Improving an Antibody Fv Against a Sel1 Repeat Protein, One Mutant at a Time

Target, a sel1 repeat family protein from Campylobacter concisus (possibly one domain of it): MKKSILFLAFAVLSLSANWDENMQNCINKSDAKACESFTKKLSSECENKDKTSCFLYADMLGRGLGVEKDMVRSYEIFKSLCENGSSEACYELATNICKETA
Starting Fv, VH then VL: VH: QVQLVQSGAEVKKPGASVKVSCKASGYFGGIRTLNWVRQAPGQGLEWMGWIFPFLGPTNYAQKVQGRVTMTADTSTSTAYMDLRSLRSDDTAVYYCARNDGVIDGKLVKAMDVWGQGTTVTVSS VL: DIVMTQTPLSLSVTPGQPASISCKSSQSLLSDNGNTFLYWYLQKPGQPPQLLIYEASNRFSGVPDRFSGSGSGTDFTLKISRVEAEDVGIYYCMQSRDNPYTFGQGTKVEIK

The two are predicted to dock like this:
Amino acid sequence: MKKSILFLAFAVLSLSANWDENMQNCINKSDAKACESFTKKLSSECENKDKTSCFLYADMLGRGLGVEKDMVRSYEIFKSLCENGSSEACYELATNICKETA
Amino acid sequence: QVQLVQSGAEVKKPGASVKVSCKASGYFGGIRTLNWVRQAPGQGLEWMGWIFPFLGPTNYAQKVQGRVTMTADTSTSTAYMDLRSLRSDDTAVYYCARNDGVIDGKLVKAMDVWGQGTTVTVSS
Amino acid sequence: DIVMTQTPLSLSVTPGQPASISCKSSQSLLSDNGNTFLYWYLQKPGQPPQLLIYEASNRFSGVPDRFSGSGSGTDFTLKISRVEAEDVGIYYCMQSRDNPYTFGQGTKVEIK
Repeated sequence: MKKSILFLAFAVLSLSANWDENMQNCINKSDAKACESFTKKLSSECENKDKTSCFLYADMLGRGLGVEKDMVRSYEIFKSLCENGSSEACYELATNICKETA
Repeated sequence: QVQLVQSGAEVKKPGASVKVSCKASGYFGGIRTLNWVRQAPGQGLEWMGWIFPFLGPTNYAQKVQGRVTMTADTSTSTAYMDLRSLRSDDTAVYYCARNDGVIDGKLVKAMDVWGQGTTVTVSS
Repeated sequence: DIVMTQTPLSLSVTPGQPASISCKSSQSLLSDNGNTFLYWYLQKPGQPPQLLIYEASNRFSGVPDRFSGSGSGTDFTLKISRVEAEDVGIYYCMQSRDNPYTFGQGTKVEIK
């Protein structure tokens, strides 16, 4: 098998791994149980310091998507991400996340 | 409130490509998706696909599969739709439209914020 | 593809009178979780579309209460209880149950 064919096949498999069935069903099908499973995965990945998963988990918490809504916890995660260099999280604190005091 | 501001009108010849940009004035991240919808002159609306900007996955309408690429740069809050191998029947106004994902606690697949539209004319 | 059929394609309405637009889908838009992936948009002259109704019957934020959506399964209706001048434009139903998302042909509402 040529290296280019192998790299293309690997890239396709990597995209499939990043866009798992629960995420697809949550976003694409509005499936509440899939959103719960996806959010559990995000929470676990956030505990392992994955910044992308922490951002998405905080978004899910703030909106009550796949998890009981918790605006305080959402704010805390976005604040930590912002302090650690996430410009997207800093923007979220300024514009979209709760105006409530934490 | 989020606003979507699109790039200016384009005039192209058949066989060329066009890349339309869509810049959010505010928040663009999270689980939100961005749709691309086009409207040929005097015609209805035709969905072209969506992108999940934060992670990059896309879903394209079969009719444009293979000719379209949707991308996003969350650090600049800008999305792009690249349509290749243009034909005269690609002449349309192209809209970007956000799905916030949740309205009043309910999961949705709506288009709640729309860009102003970008006219693309494909002619000999 | 799910085909969306709107009737009528054109309405001319006296101000203050009701209007009703039918939208029929070729397949049920109801999911097992109770979602109905049917949405209504208004495209005013020279403007992009704007969301009016989500999930068949819920008014989007800022939409006047003279607009109401109803229906289930394959048969849906948008009603305007009293048409005003600002309601002029083209109304589209859309399904997002299946890819591709598809729109009805549009219903042009005019004031006579």

Residues are numbered sequentially along each chain as shown. Every structure and outcome here is a structure prediction model's opinion of the interface; none is a laboratory measurement.

The site on the target is mostly helical. W19, M23, I27, F55, L56 and M60 offer greasy surface, while N28, D59, R63, E88 and E92 add polar and charged groups. L65 and S30 lie in loops. In the starting model VH does most of the work. In CDR-H1, Y27 packs against F55, Y91 and E92, and I31 against I27, M60, R63 and L65. CDR-H2 brings W50, F52, F54 and L55 to the greasy helices. In CDR-H3, D100 pairs with R63, and K109 reaches N28. From VL, F37 touches S30.

Each mutant below is built on the parent, meaning the best design so far.

Mutant 1. In the starting Fv, what do Y27→T and G30→D, both in CDR-H1 of VH, do together?
Result: The pair is predicted to be strongly deleterious, so the parent stays. Y27 had packed on the target's F55, Y91 and E92, while G30 only grazed F55, L56 and D59. Neither new side chain is placed with confidence. Threonine has no aromatic ring to cover that surface, a likely handicap, but the two mutations are not separated here.

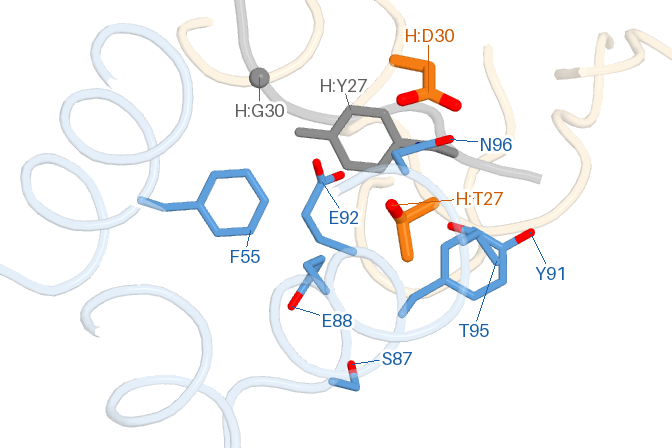
VH Y27→T and G30→D laid onto the earlier pose, near target F55, E88, Y91 and E92; old side chains gray, new ones orange, target residues blue. These views use one predicted model apiece and draw its polar contacts as dashes; the text follows the consensus of the predictions, so the two can differ.

Mutant 2. In CDR-H2 of VH, what follows from F52→Q?
Result: This mutation is predicted to be beneficial and becomes the parent. F52 packed on the target's W19 and M23; Q52 instead hydrogen-bonds to N28, and the whole pose shifts. A polar side chain probably suits N28 better than a phenylalanine does. I31 also gains contact with L56, although W50 loses W19.

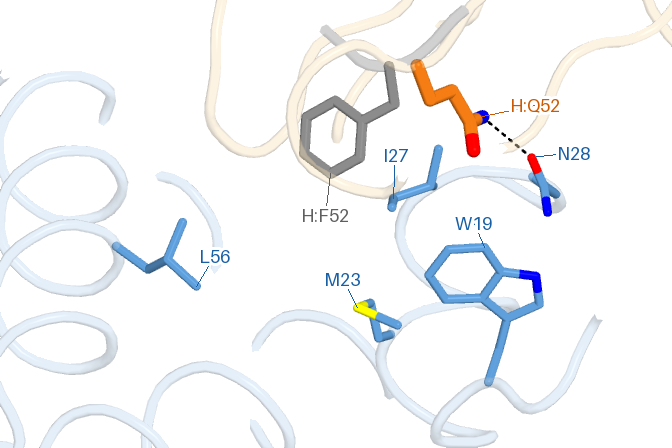
VH F52→Q with target W19, M23, I27, N28 and L56.

Mutant 3. In CDR-H3 of VH, can D100→Q stand in for the acid?
Result: D100→Q is predicted to be deleterious, and the parent is kept. D100 sits beside the target's R63, though in this parent it only brushes it; Q100 makes no lasting contact. Glutamine carries no negative charge to offer the arginine, which may be the cost. A new salt bridge from VH R32 to target E92 does not make up for it.

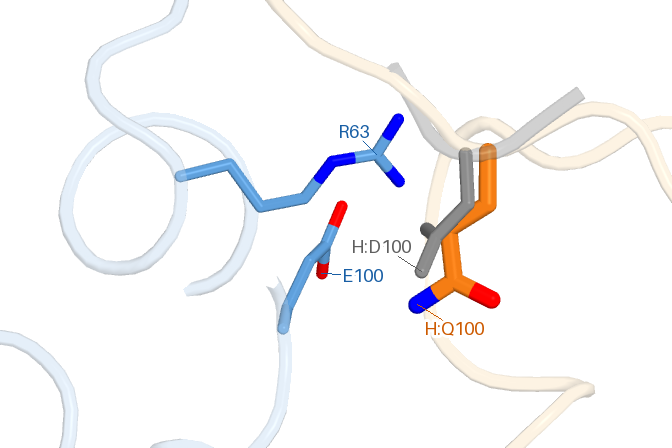
VH D100→Q with target R63 and E100.

Mutant 4. What if G30→K in CDR-H1 is combined with F54→H in CDR-H2, both in VH?
Result: A strongly deleterious effect is predicted, and the parent stands. G30 had only light contact with the target's L56 and D59, whereas F54 packed on T52 and L56. Neither replacement settles into a trustworthy position. Histidine is more polar than phenylalanine and so probably a poorer match for L56, but the pair cannot say which mutation does the harm.

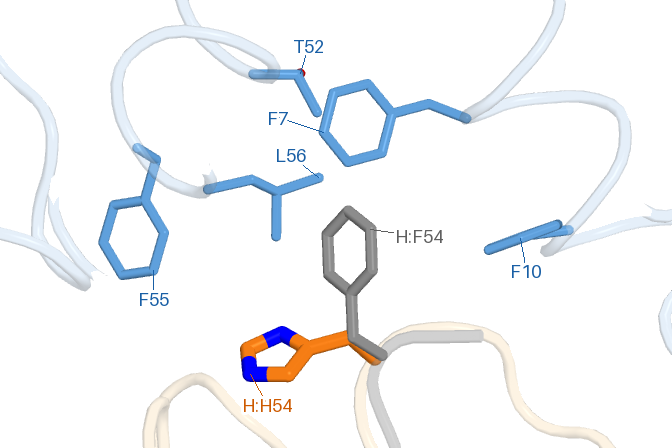
VH F54→H laid onto the earlier pose, with target T52, F55 and L56.

Mutant 5. On its own, how does G30→N in CDR-H1 of VH fare?
Result: Even alone, it is predicted to be strongly deleterious; the parent does not change. N30 does pack on the target's D59, which G30 scarcely met, yet the pose moves. The added bulk may be what this tight spot cannot absorb, so a new contact is no guarantee of a better interface.

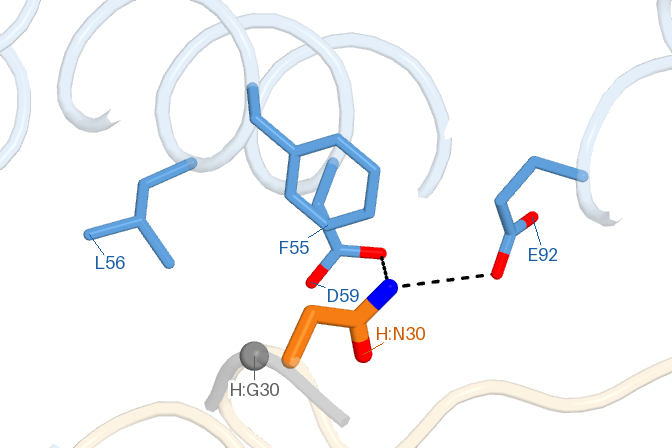
VH G30→N with target F55, L56, D59 and E92.

Mutant 6. In VH, what do G30→A in CDR-H1 and K109→A in CDR-H3 do as a pair?
Result: Together they are predicted to be beneficial, and both are carried into the new parent. A30 makes no lasting contact. K109 had packed on the target's N28 and hydrogen-bonded to its backbone, and A109 gives that up. Elsewhere Y27 gains a hydrogen bond to D59 and T33 one to N28, while Q52 loses its own to N28. These mixed changes do not clearly explain the gain, nor show which alanine matters.

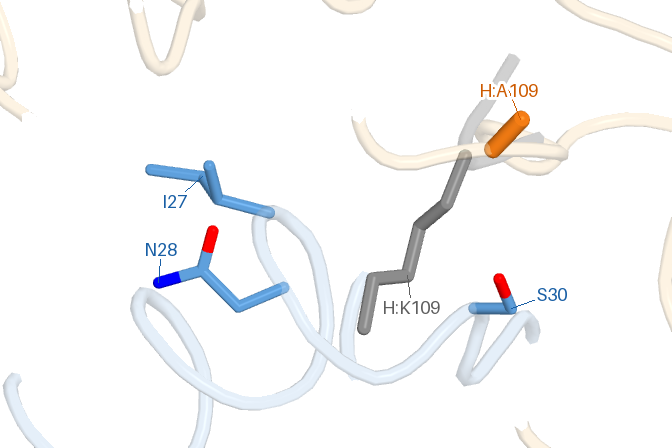
VH K109→A with target I27, N28 and S30.

Mutant 7. In CDR-H1 of VH, is I31→L an even swap?
Result: Here it is predicted to be deleterious, leaving the parent in place. Oddly, I31 has no lasting contact in this parent's model, while L31 packs on the target's I27, F38, L56, D59 and M60, and its backbone hydrogen-bonds to R63. The contacts point the other way from the outcome, so they do not explain it.

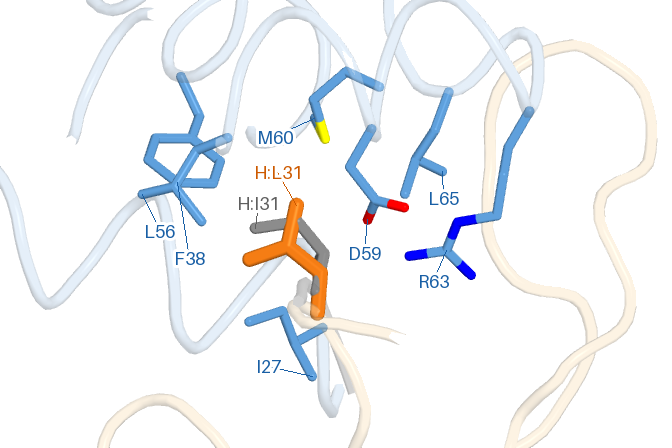
VH I31→L with target I27, F38, L56, M60 and R63.

Mutant 8. In CDR-H3 of VH, does V102→I change anything?
Result: It is predicted to be neutral, and the parent is retained. V102 packs on the target's L65; I102 keeps that contact and adds R63. Both side chains are greasy and similar in shape, which fits the lack of any real difference.

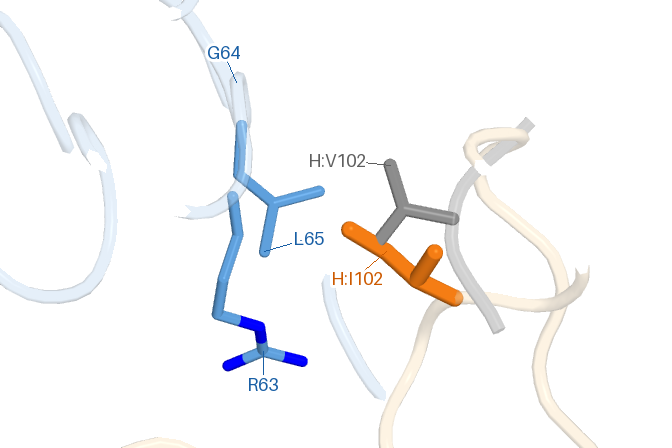
VH V102→I with target R63, G64 and L65.

Mutant 9. What comes of A30→K in CDR-H1 of VH together with Y101→T in CDR-L3 of VL?
Result: The model rates this pair as deleterious, and the parent holds. K30 packs on the target's D59 and forms a salt bridge with E92. Against that, VH Y27 loses its hydrogen bond to D59 and its packing on E92, and T74 its packing on E88. VL Y101 had only grazed N28, and T101 makes no lasting contact. The long lysine may be displacing Y27, though the pair leaves the blame unsettled.

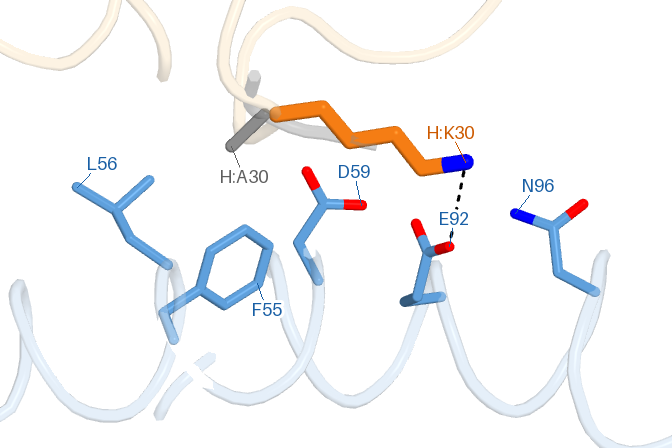
VH A30→K with target F55, L56, D59, E92 and N96.

Mutant 10. In VH, what do R32→Y in CDR-H1 and G56→S in CDR-H2 bring together?
Result: The pair is predicted to be beneficial and defines a new parent. R32 had a salt bridge with the target's D59 but also crowded R63, a like charge; Y32 merely brushes I27. Relief of that repulsion could outweigh the lost salt bridge. Neither G56 nor S56 has a lasting contact, but its share of the gain is untested.

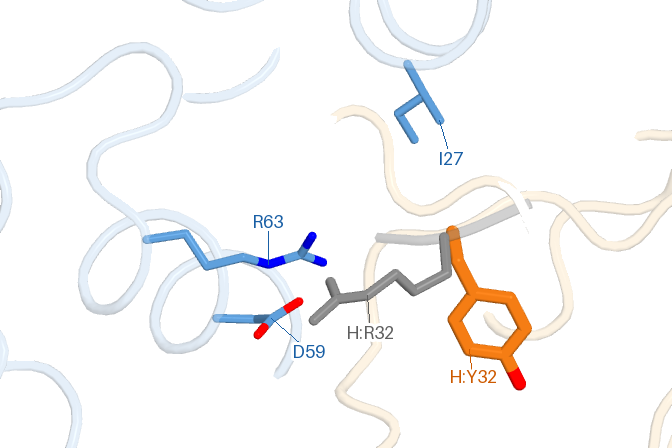
VH R32→Y with target I27, D59 and R63.

Mutant 11. How does VH respond to I31→H in CDR-H1 plus V102→K in CDR-H3?
Result: A strongly deleterious outcome is predicted, so the parent remains. I31 had packed on the target's I27, F38, L56, D59 and M60; H31 keeps only I27, D59 and M60. V102 had packed on L65, whereas K102 lies against R63. Putting polar or charged groups where greasy ones sat is a plausible cause, but the two effects are not separated.

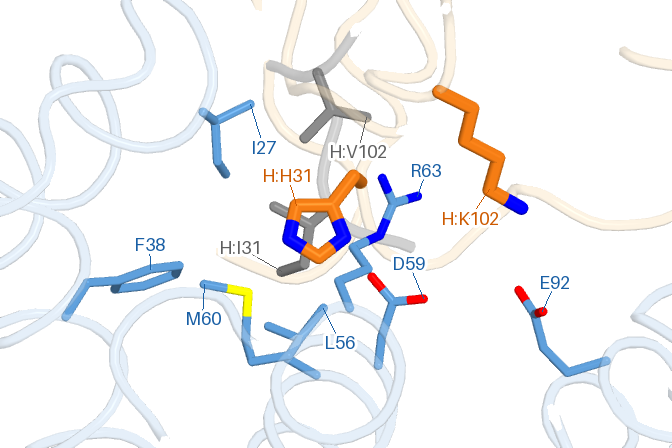
VH I31→H and V102→K with target I27, F38, L56, M60 and R63.

Mutant 12. What happens with G29→K in CDR-H1 of VH and N35→S in CDR-L1 of VL?
Result: Taken together, they are predicted to be neutral; the parent is unchanged. The backbone of G29 had hydrogen-bonded to the target's E92. K29 packs on R63 instead, despite the like charge. VL N35 and S35 both make only slight contact, but nearby N33 gains hydrogen bonds to the backbone of K29 and S30. Those gains may offset the losses.

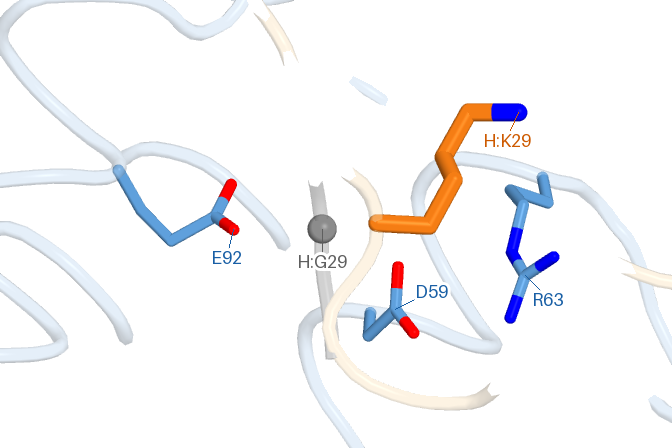
VH G29→K with target D59, R63 and E92.

Mutant 13. In CDR-H1 of VH, does Y27→F matter?
Result: No meaningful change is expected: the mutation is predicted to be neutral, and the parent stays. Y27 packs on the target's T95 and N96, while F27 lies more loosely by E92 and T95. Phenylalanine keeps the ring and drops only the hydroxyl, so that hydroxyl is probably not essential.

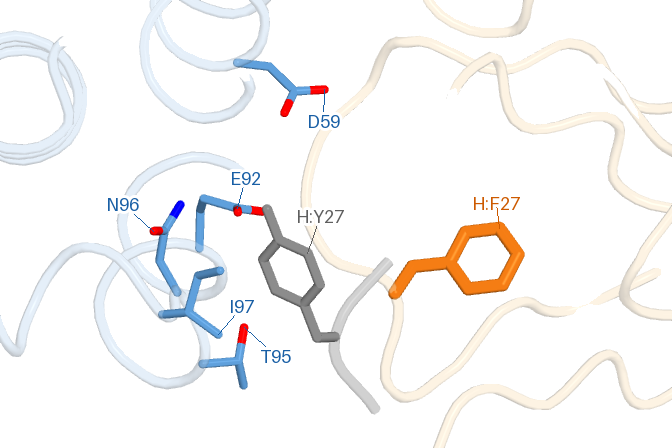
VH Y27→F with target D59, E92, T95 and N96.

Mutant 14. In VH, what do G29→Y in CDR-H1 and N99→M in CDR-H3 do?
Result: This pair is predicted to be strongly deleterious and is not carried forward. N99 had hydrogen-bonded to the target's N28 and to the backbone of I27, and G29 had a backbone hydrogen bond to E92. Neither new side chain is confidently placed. Methionine is a poor replacement for asparagine's polar group, a likely problem, but the share due to Y29 is unknown.

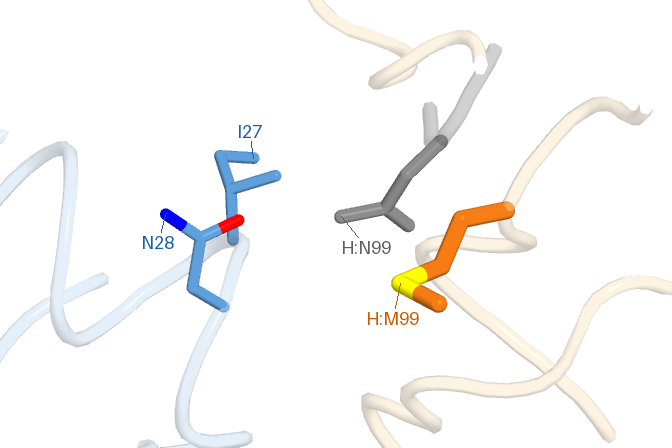
VH N99→M with target I27 and N28.

Mutant 15. In CDR-H2 of VH, is there room for L55→F?
Result: The mutation is predicted to be neutral, and the parent is kept. L55 packs on the target's W19, F38 and L56; F55 holds all three and adds M23. Meanwhile T74 loses its hydrogen bond to E88 and D100 its salt bridge with R63. Greasy contact gained and polar contact lost may roughly cancel.

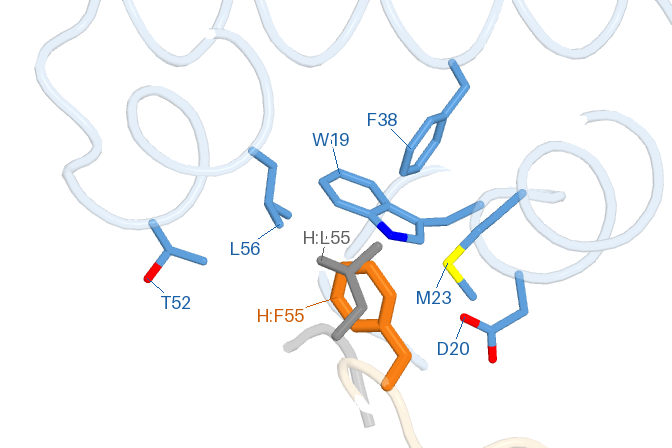
VH L55→F with target W19, M23, F38, T52 and L56.

Mutant 16. In the current parent, what does I31→L in CDR-H1 of VH do?
Result: This time it is predicted to be neutral, and the parent is again retained. L31 keeps the packing on the target's I27, F38, L56 and M60 and the backbone hydrogen bonds to D59 and R63, losing only the packing on D59. Two greasy side chains of equal size plausibly do the same job here.

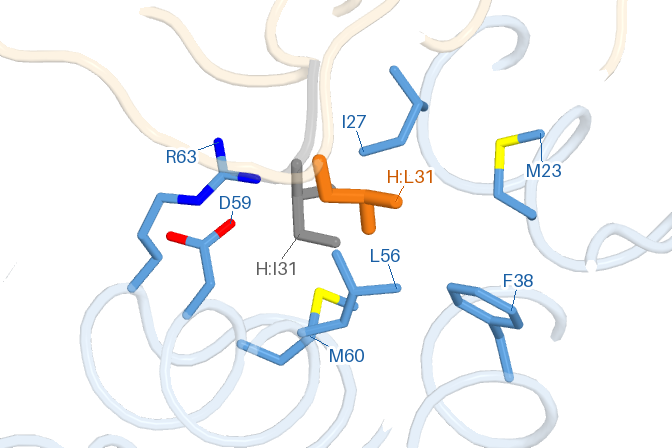
VH I31→L with target I27, F38, L56, M60 and R63.

The best design is therefore the parent from Mutant 10. It carries F52→Q, G30→A, K109→A, R32→Y and G56→S, all in VH, and is predicted to be strongly beneficial relative to the starting Fv.

Final Fv, VH then VL: VH: QVQLVQSGAEVKKPGASVKVSCKASGYFGAIYTLNWVRQAPGQGLEWMGWIQPFLSPTNYAQKVQGRVTMTADTSTSTAYMDLRSLRSDDTAVYYCARNDGVIDGKLVAAMDVWGQGTTVTVSS VL: DIVMTQTPLSLSVTPGQPASISCKSSQSLLSDNGNTFLYWYLQKPGQPPQLLIYEASNRFSGVPDRFSGSGSGTDFTLKISRVEAEDVGIYYCMQSRDNPYTFGQGTKVEIK

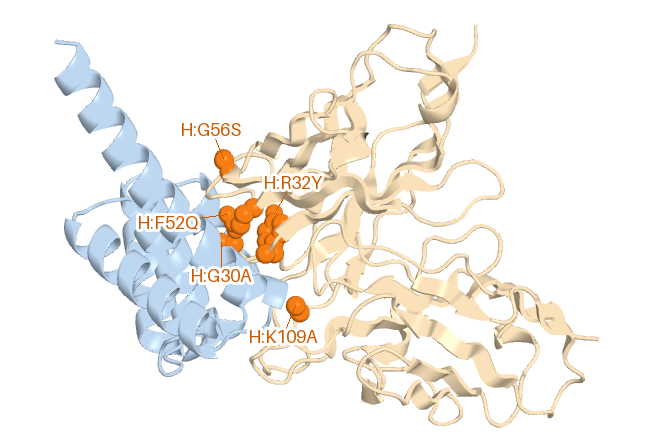
The whole final complex, target pale blue and binder pale orange, with side chains that differ from the start as orange spheres.

What does this target want from a binder? The predictions favor a greasy core from VH. Position 31 should be isoleucine; leucine is worse in one parent and neutral in another, and histidine fails in a pair. Position 55 accepts leucine or phenylalanine against W19, F38 and L56, and position 102 accepts valine or isoleucine against L65. F54 packs on F55 and L56 and is best left alone, though histidine was tried only in a pair. At 27 an aromatic ring is the safe choice, with or without its hydroxyl.

Polar groups are favored at particular points. D100 suits R63 better than glutamine does, N99 serves N28 and the backbone of I27, and Q52 improves on phenylalanine. Position 30 should stay small: asparagine fails alone, aspartate and lysine fail in pairs, and alanine appears in a successful pair. Tyrosine at 32 and alanine at 109 also arrive in successful pairs, so their separate worth is unproven. VL plays a supporting part, mainly around D31 and K29.

Avoid bulk at position 30 and polar replacements in the greasy core, and be wary of extra positive charge near R63, although lysine at 29 was tolerated in a pair. Above all, do not judge a mutation by its new contacts alone: N30 and K30 both gained some, and both mutants were predicted to be worse.